The target is a response regulator from Notoacmeibacter, possibly just one domain of it.

Target: MMTFLFKNILIVEDEMLIAMDAEESLESAGHGVVKVARTVSEALSILREQVVDAALLDFNLPDGTSIPIARWLEEHGVPYAIVTSQSPRHLFRENLPRSPIYQKPSDYAAIAQDLARAA

Starting binder: MMSEKELEEKLKELKKKHGGKLSSVLLELFELAVKNGAVEKFREFLNSKDAYDIIKRAAENGDIEEFFKEIFQ

Nothing here was measured: every structure and every effect on binding is a model's prediction.

## Positions 7, 20 and 52

Is L7A/G20F/Y52F better, worse or the same as the starting binder? The binder's Leu7 and Gly20 graze target Leu17 and Glu24, respectively. Its Tyr52, in helix 4, lies against target Met16, Ala19, Met20, Glu23 and Val36 and hydrogen-bonds to Glu23.

It is predicted to be far worse, with no reliable placement on the target. Phenylalanine lacks tyrosine's hydrogen-bonding hydroxyl, but any of the three changes could be responsible.

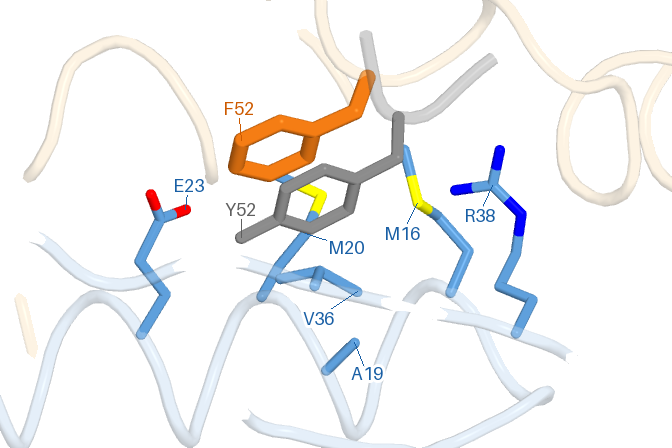
Y52F near target Met16, Ala19, Met20, Glu23, Val36 and Arg38, with the old side chain gray, the new one orange and the target blue. In every panel, a dashed line is a polar contact in that particular model; the description keeps to bonds found in a majority of the models.

## Three changes in helix 1

If we introduce K10E/L11Y/H18K, does binding go down? The binder's Lys10 and Leu11 rest on target Leu17, while its His18 hydrogen-bonds to target Asp21 and touches Glu24 and Ser25.

Yes, predicted binding drops sharply, and the complex becomes uncertain. Putting more acidic or bulkier groups beside the greasy Leu17 may contribute.

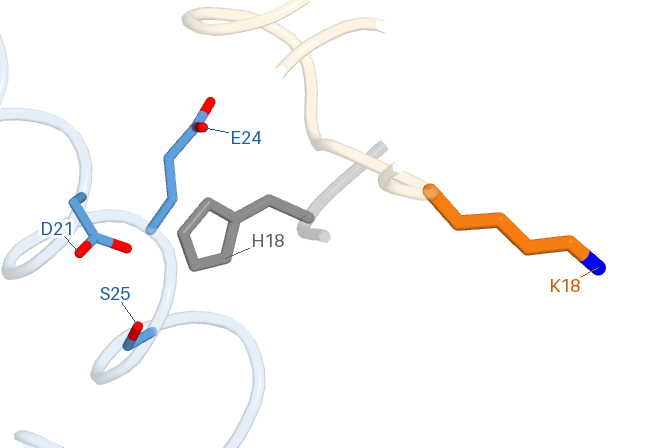
H18K, overlaid on the parent's pose, with target Asp21, Glu24 and Ser25.

## A loop lysine

Would K49A outcompete the parent? The binder's Lys49 just brushes target Arg38.

Plausibly not; they look evenly matched in the model. Alanine brushes Arg38 too, and binder Leu22 loses its contact with target Glu23. The lysine seems dispensable, but the parent stays.

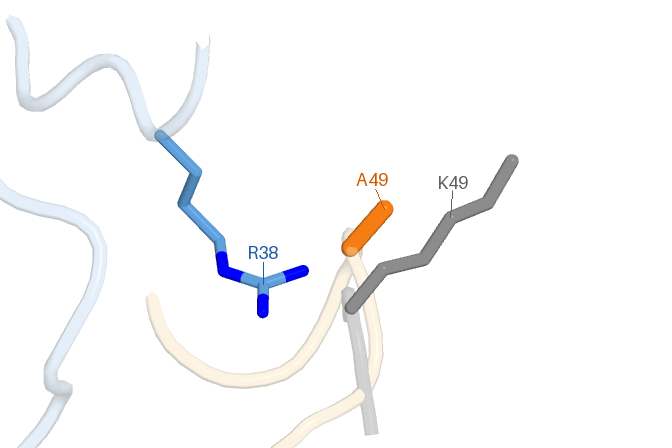
K49A beside target Arg38.

## Positions 10 and 18

Is it true that K10R/H18N would impair recognition? In helix 1, Lys10 leans on target Leu17, and His18 touches target Asp21, Glu24 and Ser25, hydrogen-bonding to Asp21's side chain and backbone.

Not true; recognition is predicted to improve, and this variant becomes the parent. Arg10 keeps the Leu17 contact, while Asn18 lies against Glu24 and gives up the Asp21 bonds. A smaller polar residue may fit this polar patch more easily, though the gain could equally come from arginine.

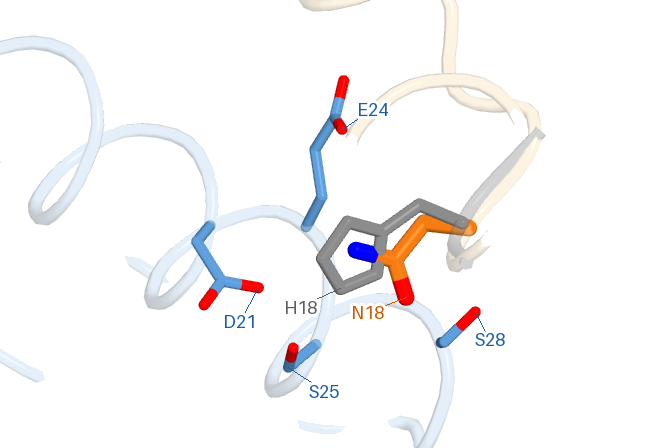
H18N among target Asp21, Glu24, Ser25 and Ser28.

## Positions 1, 16 and 49

Does M1S/K16E/K49A make a better or a worse binder? The binder's Met1 and Lys16 have no lasting target contact, and its Lys49 skims target Arg38.

A better one, the model predicts, so all three carry forward. Ser1 and Glu16 stay clear of the target and Ala49 still skims Arg38, leaving the gain unexplained by contacts.

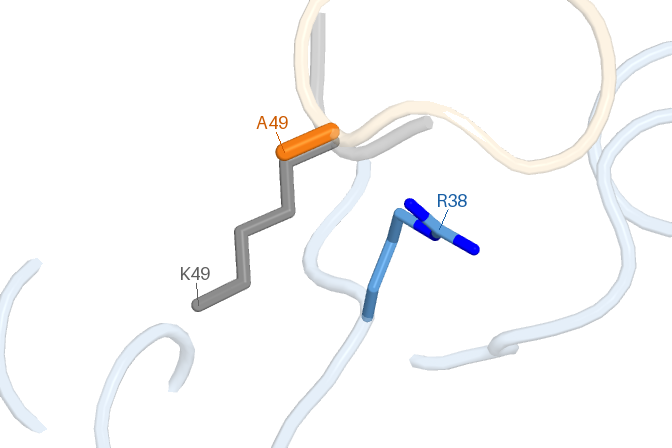
K49A next to target Arg38.

## Positions 10, 18 and 53

Does R10E/N18H/D53R improve binding? The binder's Arg10 touches target Leu17, its Asn18 meets target Glu24 and now hydrogen-bonds to Ser25, and its Asp53 has no steady partner.

No, predicted binding is much worse. Glu10 still touches Leu17, His18 recovers its Asp21 bonds, and Arg53 finds no partner, while binder Leu14 loses target Leu17. Extra hydrogen bonds are no guarantee of improvement, though the two charge reversals obscure histidine's part.

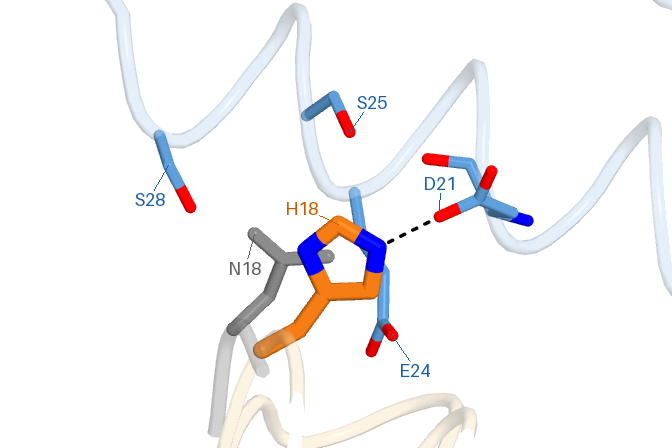
N18H with target Asp21, Glu24, Ser25 and Ser28.

## An alanine in helix 4

How does A51G compare with the parent? The methyl group of the binder's Ala51 presses against target Met16.

It is predicted to bind better and becomes the new parent. Gly51 only grazes Met16, and the surrounding contacts shift. Binder Leu46 and Ile55 let go of Met16 as Tyr52 picks it up, and binder Leu14 trades target Leu17 for Met20. Glycine usually destabilizes a helix, but here the extra room may let the methionines settle more comfortably.

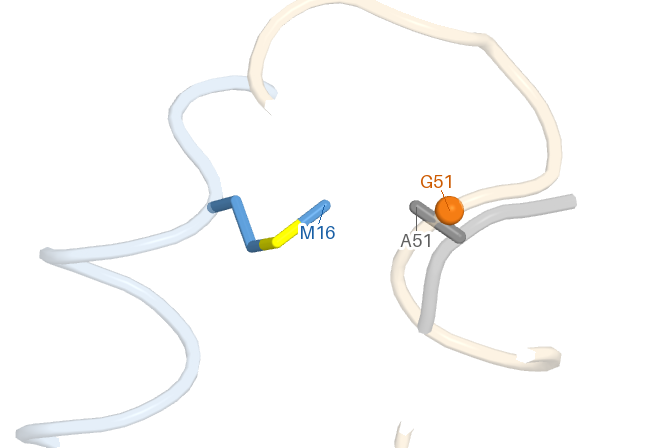
A51G beside target Met16.

## Positions 19, 24 and 57

With G19K/S24D/R57E, does binding go down? None of the binder's Gly19, Ser24 and Arg57 holds a steady target contact.

Yes, it falls steeply in the prediction. The new residues make no lasting contacts either, although binder Leu14 regains target Leu17 and Asn18 bonds to target Asp21. Perhaps the loop needs its flexible glycine, or added negative charge suits this acidic target face poorly; the contacts don't say.

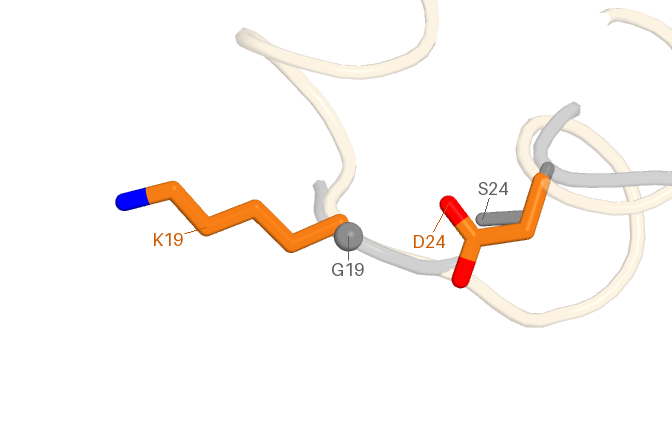
G19K and S24D, with no target residue close enough to draw.

## A glutamate in helix 5

Would E70I outcompete the parent? The binder's Glu70 sits away from the interface.

Plausibly not; the two are predicted to be about level. Isoleucine doesn't engage the target either, and the parent is kept.

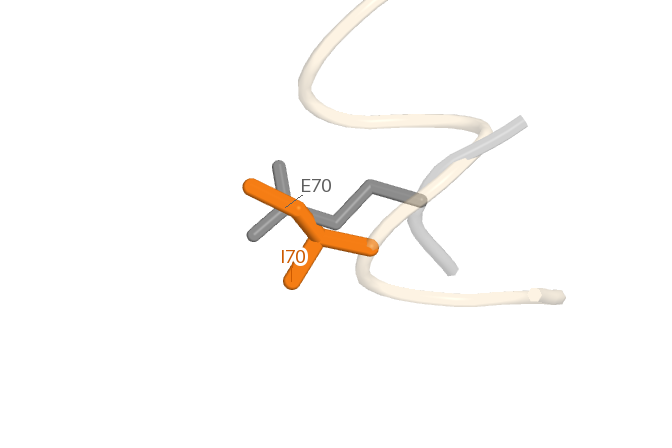
E70I, with no target residue in range.

## Position 7 alone

Would L7R impair recognition? The binder's Leu7, in helix 1, makes only glancing contact with target Leu17.

Yes, predicted recognition suffers badly, and the model cannot place the binder with confidence. So light a contact hardly explains this. Leucine's hydrophobic bulk may help hold helix 1 in position, which would also fit the earlier variant with alanine here.

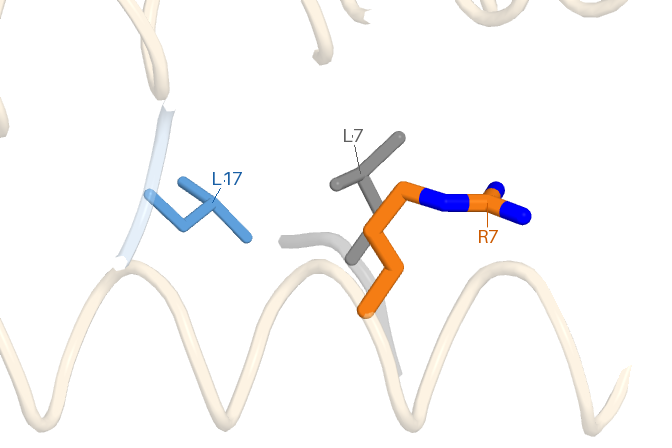
L7R near target Leu17.

## Positions 17, 51 and 53

Does K17I/G51V/D53V give a better or a worse binder? In this parent, Lys17 and Asp53 form salt bridges with target Asp21 and Lys35, respectively, and Gly51 grazes target Met16.

A far worse one is predicted, with no dependable pose. Hydrophobic side chains cannot keep either salt bridge, and valine may crowd Met16. Their separate costs are unknown.

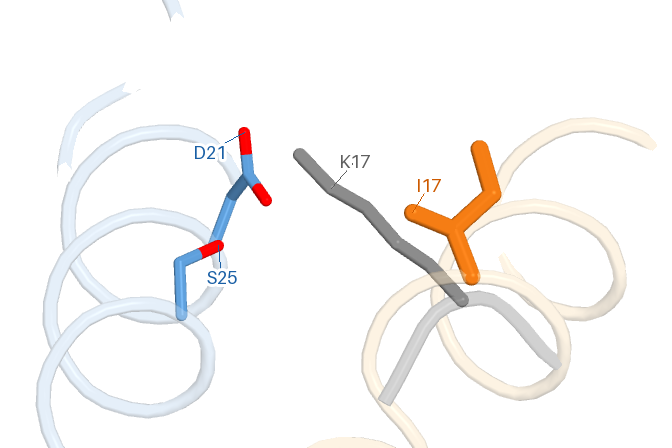
K17I, laid onto the parent's pose, with target Asp21 and Ser25.

## Positions 18 and 51

Does N18H/G51A improve binding? The binder's Asn18 lies against target Glu24 and Ser28 and hydrogen-bonds to Ser25, while its Gly51 lightly touches target Met16.

No, restoring these starting residues makes predicted binding much worse. His18 bonds to Asp21 again, binder Ala51, Leu46 and Ile55 close on Met16, and binder Leu14 swaps target Met20 for Leu17. This reverses much of the shift seen with A51G, suggesting that the glycine arrangement fits better, though histidine may share the blame.

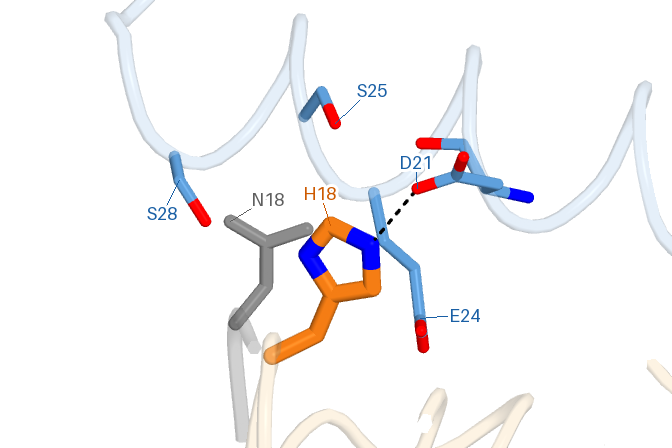
N18H amid target Asp21, Glu24, Ser25 and Ser28.

## Helices 3 and 5

Is R43K/E70I better, worse or the same as the parent? Neither Arg43 nor Glu70 of the binder has a steady target partner.

About the same, by prediction. Both replacements also stay off the target, and neither is kept.

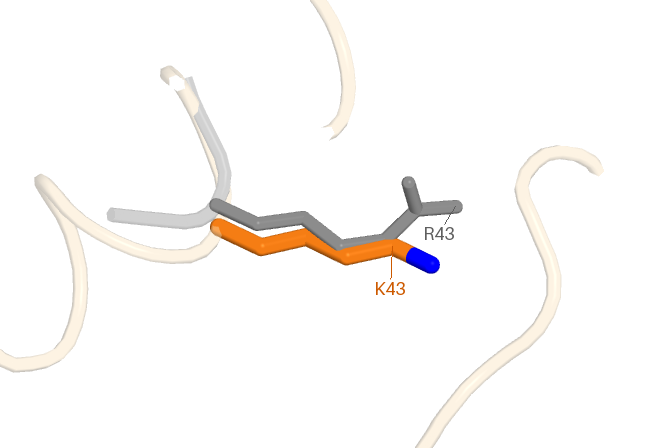
R43K, with no target residue near enough to show.

## A charge in helix 2

If we introduce K35E, does binding drop? The binder's own Lys35 makes no lasting target contact.

No, it is expected to hold steady. Glutamate makes none either, so charge seems to matter little here. The parent stays.

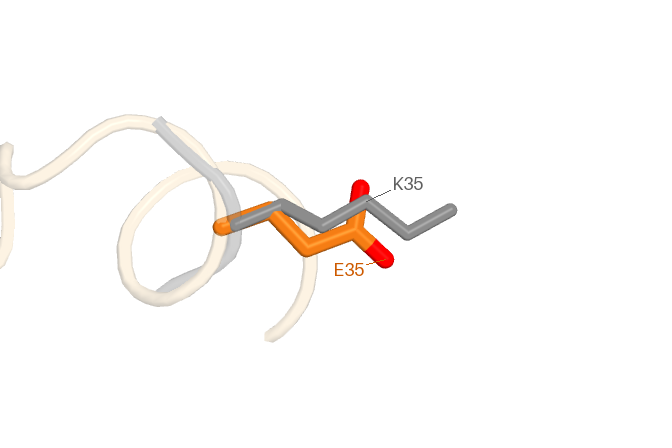
K35E, with no target residue nearby.

## Position 43 alone

Would R43K by itself outcompete the parent? The binder's Arg43, in helix 3, doesn't engage the target.

Plausibly not; the model has them evenly matched. Lysine preserves the charge and adds no contact, and the parent is unchanged.

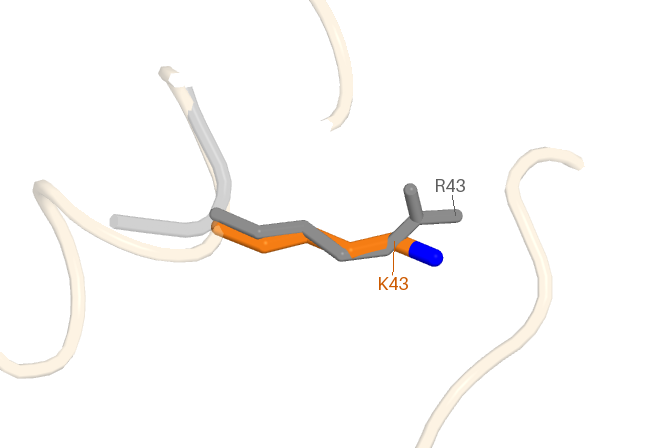
R43K, without any target residue in range.

## Positions 11, 47 and 49

Is it true that L11F/N47D/A49S would impair recognition? The binder's Leu11 rests on target Leu17, and its Asn47 and Ala49 brush target Arg38.

True, and the predicted loss is large. Phe11 still meets Leu17, Asp47 loses Arg38, and Ser49 gains a backbone hydrogen bond to it. Meanwhile binder Leu14, Leu22 and Leu26 lose target Met20, Glu23 and Met16, respectively. The bulkier ring may pry the helices off the target, though it is never tested alone.

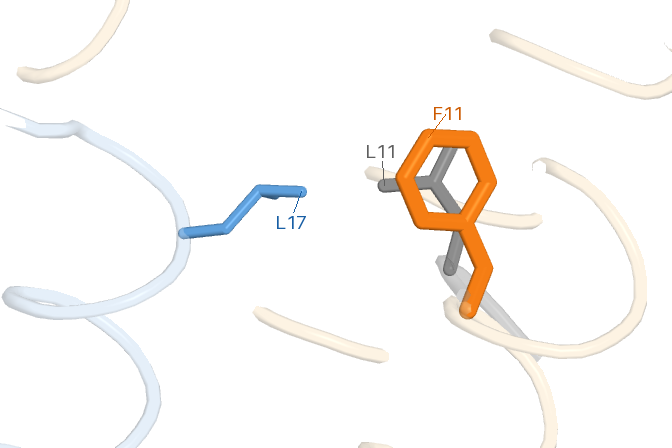
L11F against target Leu17.

## Positions 17 and 45

Does K17Q/F45S make a better or a worse binder? The binder's Lys17 pairs with target Asp21, and its Phe45, in helix 3, lies against target Met16.

A much worse one, in the prediction, with no convincing bound pose. Glutamine lacks the salt bridge's charge and serine lacks the ring that covers Met16; either loss might be enough.

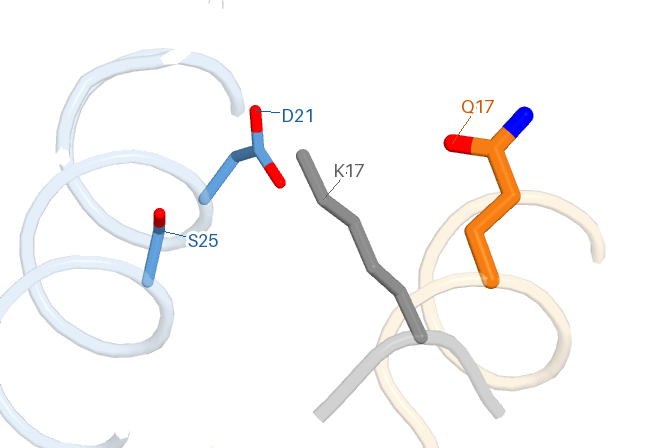
K17Q near target Asp21 and Ser25.

## What this target wants

The best design carries M1S/K10R/K16E/H18N/K49A/A51G. It is predicted to bind far better than the start, with a confidently modelled interface.

Final binder: SMSEKELEERLKELKEKNGGKLSSVLLELFELAVKNGAVEKFREFLNSADGYDIIKRAAENGDIEEFFKEIFQ

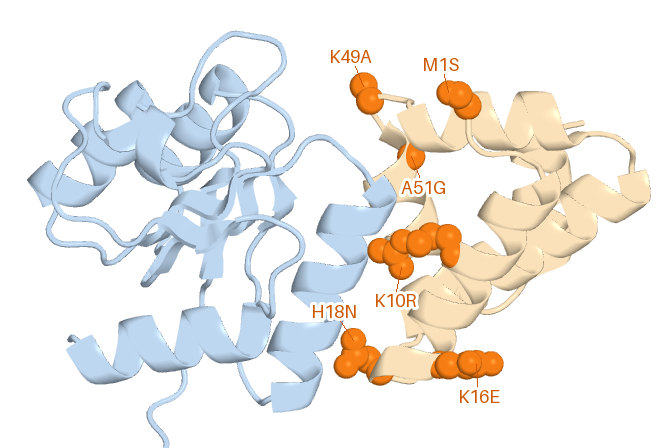
The final complex, with the target pale blue, the binder pale orange and side chains that differ from the start as orange spheres.

The predictions favor hydrophobic cover for the target's Met16, Leu17 and Met20, supplied by binder Leu11, Leu14, Leu22, Leu26, Phe45 and Tyr52, with Leu7 at the edge and glycine leaving room at 51.

Around that patch, they favor complementary polar groups. Binder Lys17, Lys56 and Asp53 pair with target Asp21, Glu23 and Lys35, respectively. Binder Tyr52 hydrogen-bonds to target Glu23, and binder Ser23 to target Glu24. The preferred designs also have Arg10 against target Leu17 and a compact Asn18 bonded to target Ser25.

Avoid arginine at binder position 7 and added bulk at 51. Be wary of aromatics at 11, an acid at 10, histidine at 18, or losing Lys17 or Asp53, though these warnings rest on combined changes. The substitutions tried at binder positions 35, 43 and 70 make little predicted difference.